Q: How can a small helical binder cover an oily patch while accommodating the arginines and exposed loop backbone around it? That is the problem posed by this site on a heme NO-binding domain-containing protein from Paracoccus.

The target sequence is: MHGFIIRGIELFLRARHGDAAWAAVCAATGLDRRGTQIMRNYKPEMVQRMILSASTVLHMEREEWLEDVGGWIPRLDSVRYLMRFSGSCFEDFVLSLDDFHDRARVVLPGLELPKIATQMVAPQRYCLEIVSDAQDWYPVLAGLLRGMADDYGVLAIVERDEANLDVHIIDDRFAEGSQFSLAHDVGGAA

The starting 64-residue minibinder is: SAEIAKIIADMEQVQAEADRAIEFIRRNPTPDAAFPIKEIQIFIKMVKDELMVELQEQIEEEAQ

Here is the predicted structure of the unmutated complex.
Amino acid sequence: MHGFIIRGIELFLRARHGDAAWAAVCAATGLDRRGTQIMRNYKPEMVQRMILSASTVLHMEREEWLEDVGGWIPRLDSVRYLMRFSGSCFEDFVLSLDDFHDRARVVLPGLELPKIATQMVAPQRYCLEIVSDAQDWYPVLAGLLRGMADDYGVLAIVERDEANLDVHIIDDRFAEGSQFSLAHDVGGAA
Amino acid sequence: SAEIAKIIADMEQVQAEADRAIEFIRRNPTPDAAFPIKEIQIFIKMVKDELMVELQEQIEEEAQ
Repeated sequence: MHGFIIRGIELFLRARHGDAAWAAVCAATGLDRRGTQIMRNYKPEMVQRMILSASTVLHMEREEWLEDVGGWIPRLDSVRYLMRFSGSCFEDFVLSLDDFHDRARVVLPGLELPKIATQMVAPQRYCLEIVSDAQDWYPVLAGLLRGMADDYGVLAIVERDEANLDVHIIDDRFAEGSQFSLAHDVGGAA
Repeated sequence: SAEIAKIIADMEQVQAEADRAIEFIRRNPTPDAAFPIKEIQIFIKMVKDELMVELQEQIEEEAQ
């Protein structure tokens, strides 16, 4: 797994649960507590140990805290900006997930983001399937979808079944809830 | 040091991949080519900002 992804988990643990939580995970797994190396590839066994250790340290089920990761990610200004750039409304964002893996690999060829198949199954209803070997991503994706629905001001139900996520957009009357401007990104490039 | 040099090389590689992708888009224009270029610029800034943090941590480590 690409260290950029592992760095995201590190930042979540430190920001939402404190440096002591991250230090405890590092002690249990042998990860360097000073930080993950974002261009390094981490072995799947190490990643699984890190996830299991985090569940123990947090006293939370794996699915619960991974969903919190997904919901936290769009609160990062740069990530929010990238995600909102992918769609002018929540529906467009959901549909944009279909090629997100390929778009991200243009910049980071070694990045192992989940491949997502998105299908409109009825008006305002979408089925999302992770078609790669990244099944642990379902809780993260569910959290992301809920977090982005909130950011767009959309009332949506996100439900996981055995093989996919179902997104039902109930009410988009609040779609203007959160202010968004592309102008903010120009200052960051300087 | 070899570790600092590697992080700097990683920053250069990421920028080179972004520049190549942007050049391809500019040579093959579509009516909305600005959005793909902007998306690449946003993403590369995220990655380079994290690499800068990693670089600073490595510099501090080697100073001890």

A: The binder lays its second helix along the site, with the first helix touching the edge. All structures and binding effects here are computed estimates, and confirming them would take experiments. Each mutant is compared with the working design, the best sequence up to that point.

Q: The binder's Phe43 rests against target Phe4, Ala104, Val107, Leu108 and Leu111. What does p.Phe43Pro do?

A: It is predicted to weaken binding, so Phe43 stays. No reliable bound structure emerges, but proline removes a large nonpolar ring and probably disturbs the helix.

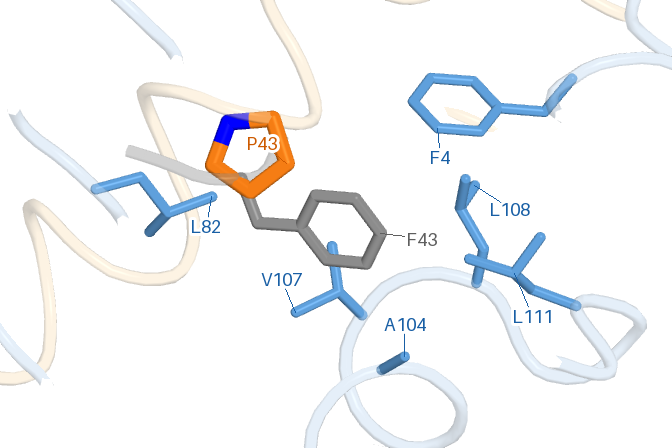
The site of p.Phe43Pro, with the old side chain gray, the new one orange, and target residues including Phe4, Val107 and Leu108 blue. Here and below, any dashes link polar atoms that lie close in one sampled model; only those that persist from model to model count as bonds in the text.

Q: Binder Glu54 touches target Gln37 and hydrogen-bonds to the backbone of Ile38. What about p.Glu54Asp?

A: This is computed to be favorable and enters the working design. Aspartate keeps both contacts and adds a salt bridge to target Arg7, perhaps because the shorter chain positions its charge better. Binder Glu50 also settles against that arginine, and binder Gln58 hydrogen-bonds to target Gln37.

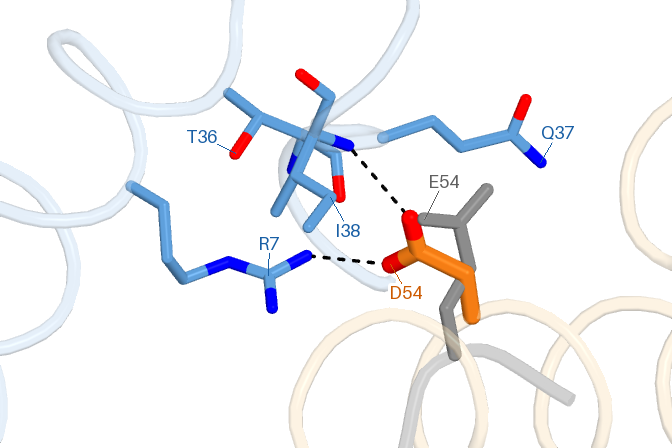
The mutation p.Glu54Asp beside target Arg7, Gln37 and Ile38.

Q: Binder Glu50 forms a salt bridge with target Arg7 and touches Ile38, while binder Glu57 meets target Arg34. How does p.Glu50Thr with p.Glu57Tyr fare?

A: The pair is predicted to weaken binding greatly and is dropped. The binder cannot be placed with confidence. Losing the salt bridge is a plausible cause, though either mutation could contribute.

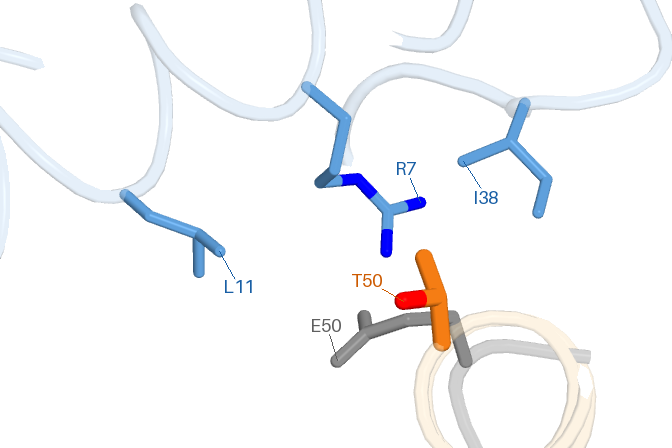
Target Arg7, Leu11 and Ile38 around p.Glu50Thr.

Q: And p.Glu50Tyr with p.Asp10Met, where the binder's aspartate touches target Met39?

A: That mutant is computed to be strongly unfavorable, and neither mutation is kept. Its bound arrangement is uncertain. Tyrosine, like threonine, offers target Arg7 no negative charge, but its effect is not isolated.

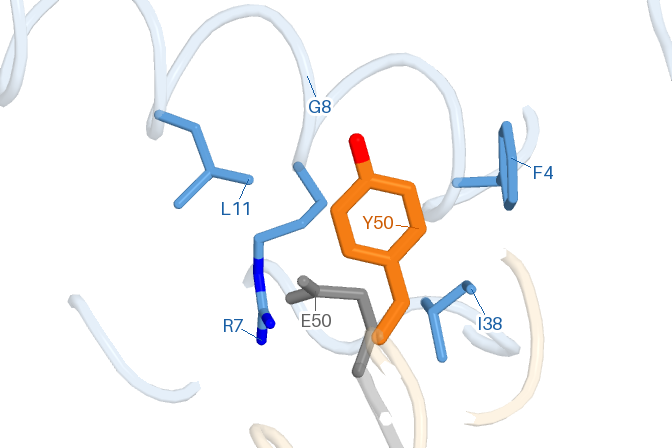
The mutation p.Glu50Tyr near target Phe4, Arg7 and Ile38.

Q: Binder Phe43 now contacts target Phe4, Leu82, Ala104, Val107 and Leu108, and binder Met46 meets target Ser78 and Val79. What follows from p.Phe43Ile plus p.Met46Asp?

A: Binding is predicted to weaken sharply, so the working design stands. There is no dependable model of the complex. A smaller side chain may underfill the oily patch, and burying a carboxylate beside it would probably be costly.

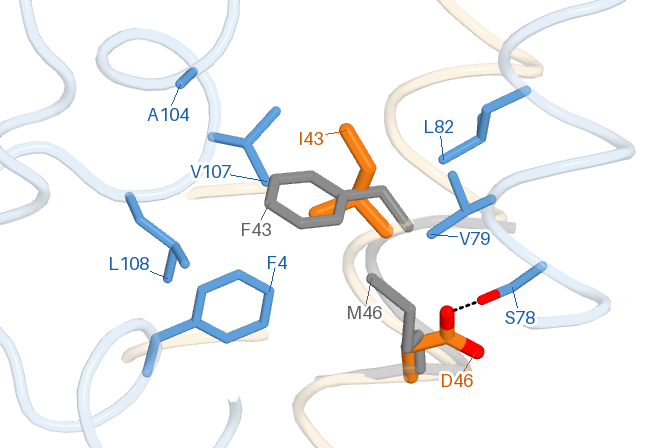
The mutations p.Phe43Ile and p.Met46Asp among target Phe4, Ser78, Val79 and Val107.

Q: On the binder's first helix, Ala21 only grazes target Val106. Does p.Ala21Gly matter?

A: Predicted binding is essentially unchanged, and alanine stays. Glycine also grazes Val106, while binder Ile40 gains contact with it. The methyl group seems to contribute little.

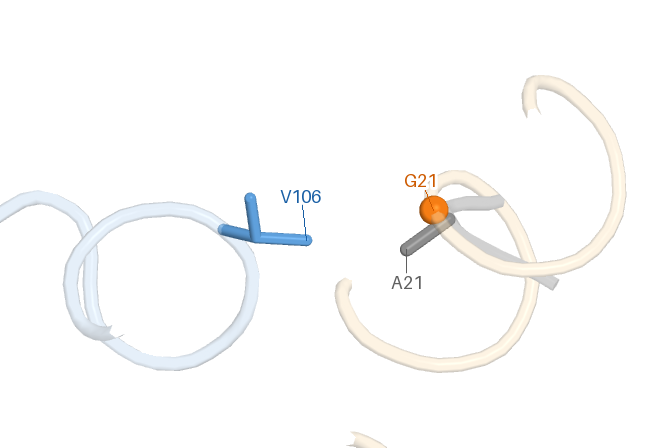
The mutation p.Ala21Gly opposite target Val106.

Q: Binder Ile42 nestles against target Tyr81, Leu82 and Phe85. What if p.Ile42Thr accompanies p.Glu50Pro, at the glutamate paired with target Arg7?

A: Together they are computed to be highly unfavorable and are set aside. No trustworthy placement results. Reduced nonpolar surface, a missing salt bridge and a proline within the helix could each be responsible.

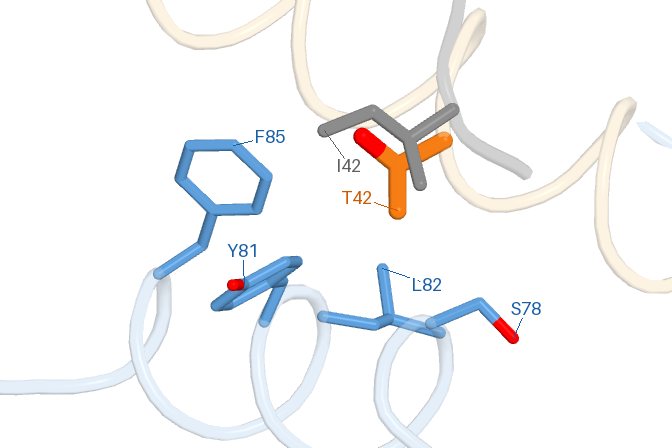
Target Tyr81, Leu82 and Phe85 around p.Ile42Thr.

Q: Binder Glu39 lies against target Leu82 and Phe85 and pairs with Arg103. How about p.Glu39Met with p.Ile42Gln, at the isoleucine just described?

A: This mutant is predicted to weaken binding and is not kept. Both positions lose target Phe85, and the salt bridge disappears. Binder Phe43 also loses target Ala104, and binder Asp54 and Gln58 lose target Gln37, suggesting a looser fit along the helix.

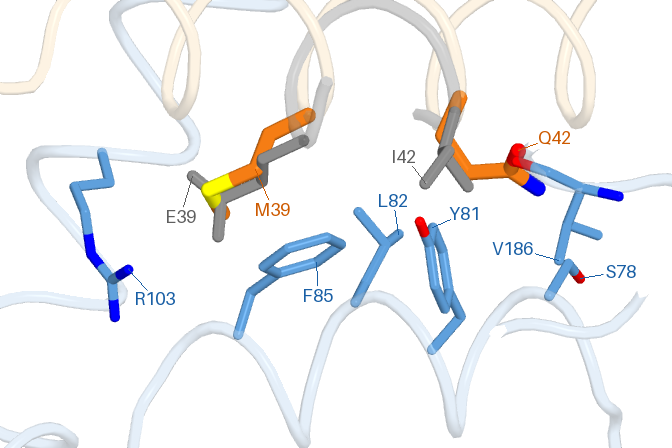
The mutations p.Ile42Gln and p.Glu39Met with target Tyr81, Leu82, Phe85 and Arg103.

Q: Binder Ile44 leans on target Val107. What is the effect of p.Ile44Thr?

A: It is predicted to strengthen binding and is carried forward. Threonine hardly reaches Val107, so the contacts do not explain the gain.

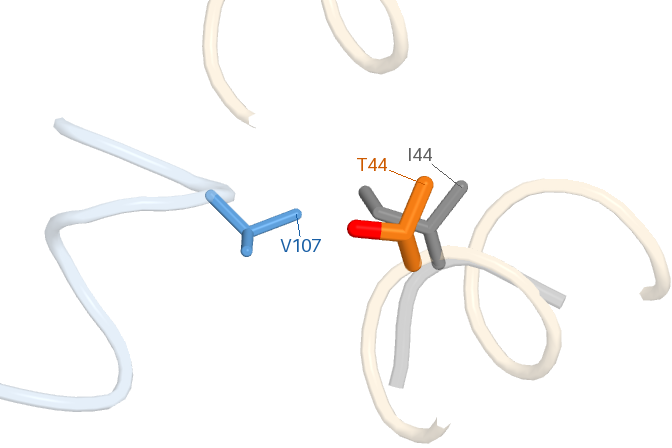
The mutation p.Ile44Thr next to target Val107.

Q: Binder Leu51 covers target Ile38 and Met39, while binder Asp54 engages target Arg7, Gln37 and the Ile38 backbone. What happens with p.Leu51Tyr and p.Asp54Ile?

A: The combination is computed to be very unfavorable, so both old residues remain. The bound geometry is unresolved. Isoleucine cannot make aspartate's polar interactions, and tyrosine may crowd the target loop.

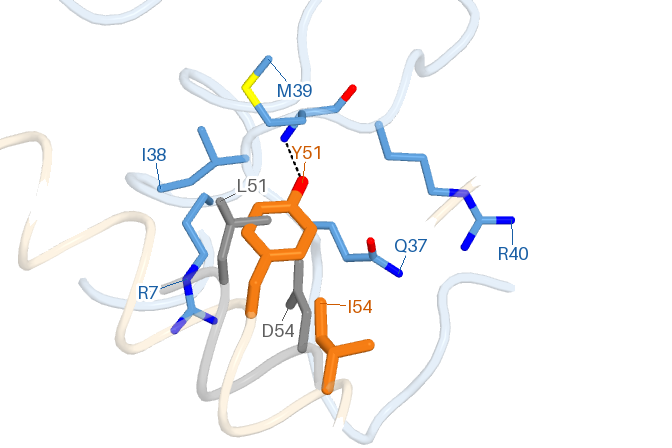
The mutations p.Asp54Ile and p.Leu51Tyr beside target Arg7, Gln37, Ile38 and Met39.

Q: Binder Glu61 makes a salt bridge with target Arg34. And p.Glu61Ala?

A: It is computed to be roughly neutral and is not adopted. Alanine scarcely touches Arg34, so this bridge near the helix end may be worth little, as is common for charge pairs exposed to water.

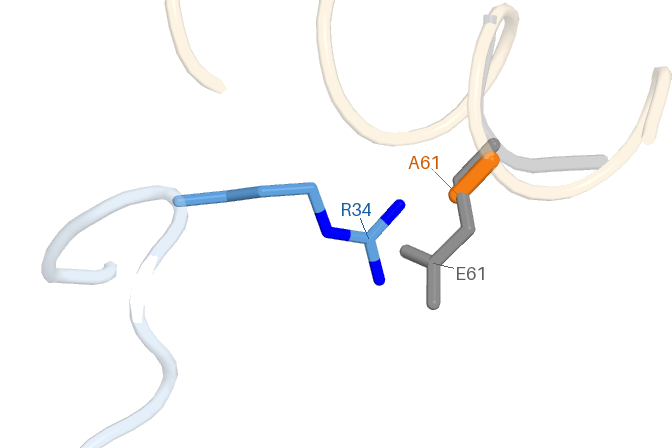
The mutation p.Glu61Ala facing target Arg34.

Q: Binder Glu17 now only brushes target Val106, Val107 and Pro109. What does p.Glu17Asn do?

A: Binding is predicted to strengthen, and Asn17 joins the working design. It sits against target Val107 and hydrogen-bonds to its backbone. The likely advantage is that an amide can donate a hydrogen bond, which a carboxylate cannot.

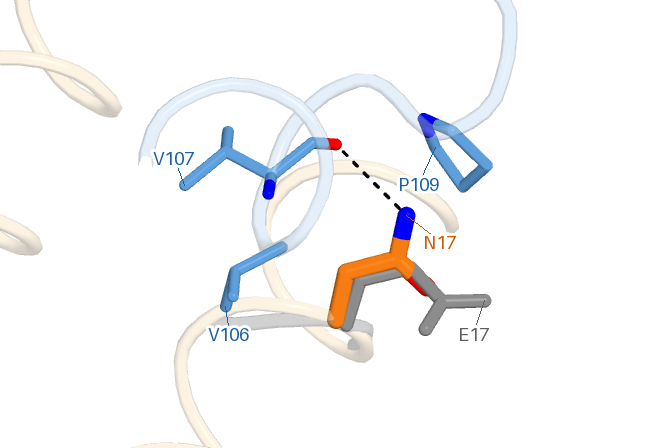
Target Val106, Val107 and Pro109 around p.Glu17Asn.

Q: Binder Pro36 has no consistent target contact, and binder Met46 now touches just target Ser78. How do p.Pro36Asp and p.Met46Leu fare?

A: They are computed to be favorable, and both are kept. Leu46 reaches target Phe4, Ser78 and Val79, while Asp36 skims target Arg103. Binder Phe35 gains target Ser86, though binder Glu39 loses target Leu82. Leucine may fit better, and replacing proline may steady the helix, but the credit cannot be divided.

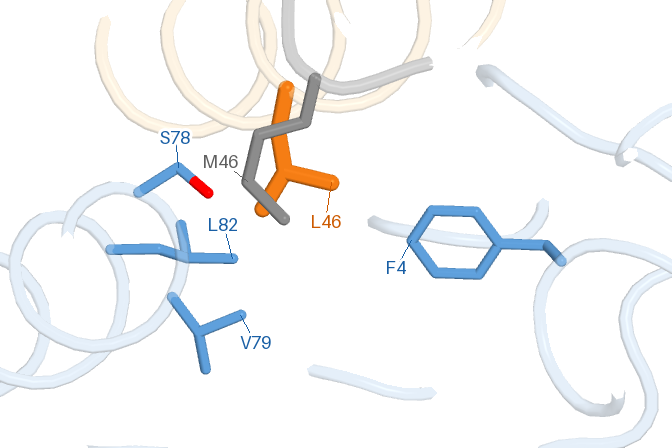
The mutation p.Met46Leu among target Phe4, Ser78, Val79 and Leu82.

Q: Binder Val14 lightly touches target Met39, Val107 and Leu108. What about p.Val14Lys?

A: It is predicted to weaken binding severely, so valine stays. Lysine presses against Met39 and Leu108, but binder Asn17 loses its hydrogen bond and packing with target Val107, and binder Val47 loses target Phe4. A long, charged chain in this oily spot probably displaces its neighbors.

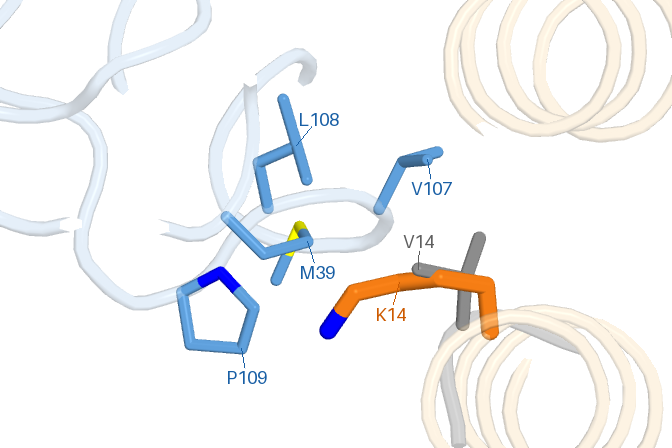
The mutation p.Val14Lys near target Met39, Val107 and Leu108.

Q: Binder Glu61 still pairs with target Arg34. What does p.Glu61Ala do in the present working design?

A: Again, predicted binding hardly moves, and glutamate is retained. Alanine makes only glancing contact, supporting the idea that this bridge is dispensable.

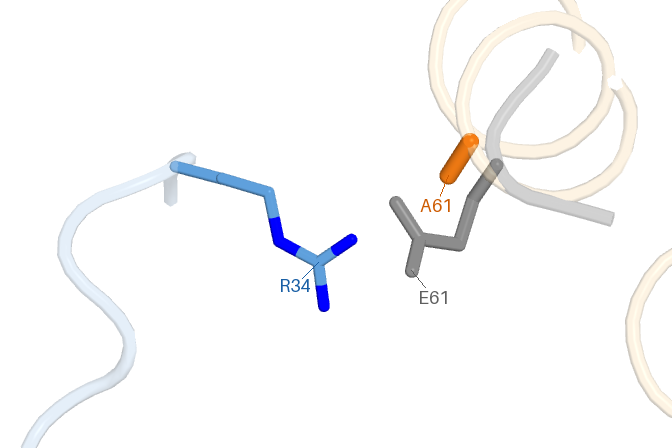
Target Arg34 alongside p.Glu61Ala.

Q: Binder Glu57 now just skirts target Arg34. What comes of p.Glu57Arg?

A: The computed effect is negligible, and the mutation is left out. Arginine forms a salt bridge with target Glu10 and a hydrogen bond to the target's Thr36 backbone. However, it also approaches target Arg7 and Arg14, whose repulsion may cancel those gains.

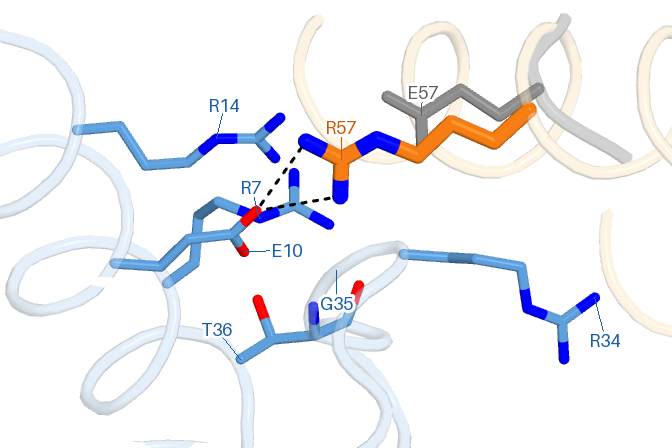
The mutation p.Glu57Arg with target Arg7, Glu10, Arg14 and Thr36.

Q: Binder Ala21 now rests on target Val106, and binder Glu39 touches target Phe85 and bridges to Arg103. What about p.Ala21Gly with p.Glu39Trp?

A: This mutant is predicted to strengthen binding, and both mutations are adopted. Trp39 gives up the bridge but spreads across target Leu82, Phe85, Ser86, Phe100, Arg103 and Ala104, hydrogen-bonding to Ser86. Gly21 only grazes target Val106, while binder Phe35 and Ile40 gain target Arg103 and Val106, respectively. The large ring plausibly fills available space, and glycine alone looks neutral in an earlier design, but neither mutation is isolated here.

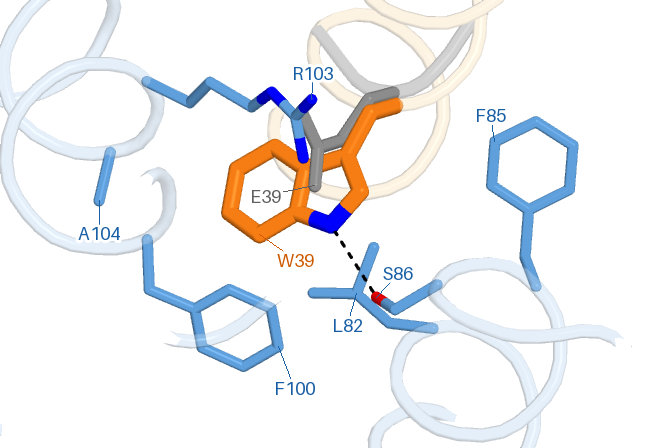
The mutation p.Glu39Trp among target Leu82, Phe85, Ser86, Phe100 and Arg103.

Q: Which design comes out best overall?

A: The one carrying p.Glu17Asn, p.Ala21Gly, p.Pro36Asp, p.Glu39Trp, p.Ile44Thr, p.Met46Leu and p.Glu54Asp. It is predicted to bind far more strongly than the start, with a confidently modelled interface in which binder Asp36 now forms the salt bridge to target Arg103.

Its sequence is: SAEIAKIIADMEQVQANADRGIEFIRRNPTPDAAFDIKWIQIFTKLVKDELMVDLQEQIEEEAQ

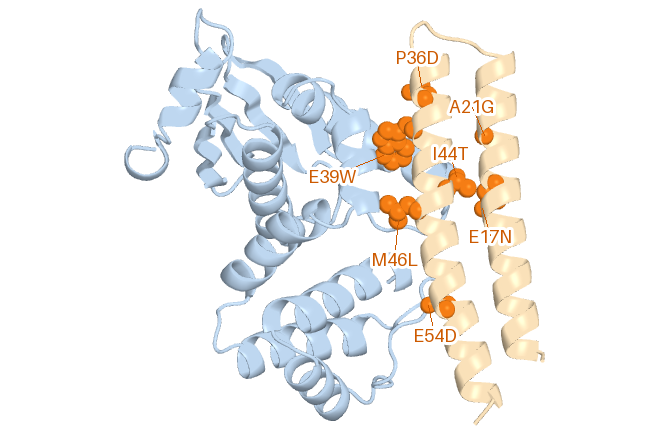
The whole final complex, with the target pale blue, the binder pale orange and side chains that differ from the start as orange spheres.

Q: So what does this target want from a binder?

A: The predictions favor a nonpolar stripe along the binder's second helix, with aromatic rings at 39 and 43 and aliphatic chains at 42 and 46, flanked by Phe35, Val47 and Leu51. Around it, they favor well-placed polar groups on the binder: Glu50 and a short acid at 54 for target Arg7, and an amide at 17 for the target's Val107 backbone. Threonine is preferred to isoleucine at binder position 44, while 21, 57 and 61 tolerate the single mutations tried.

They argue against proline in the middle of the binding helix, lysine at 14, polar or charged replacements at 42 and 46, and removing the acids at 50 and 54. The lessons for 39, 42, 46 and 50, and for losing the acid at 54, rest on paired mutations and are less certain.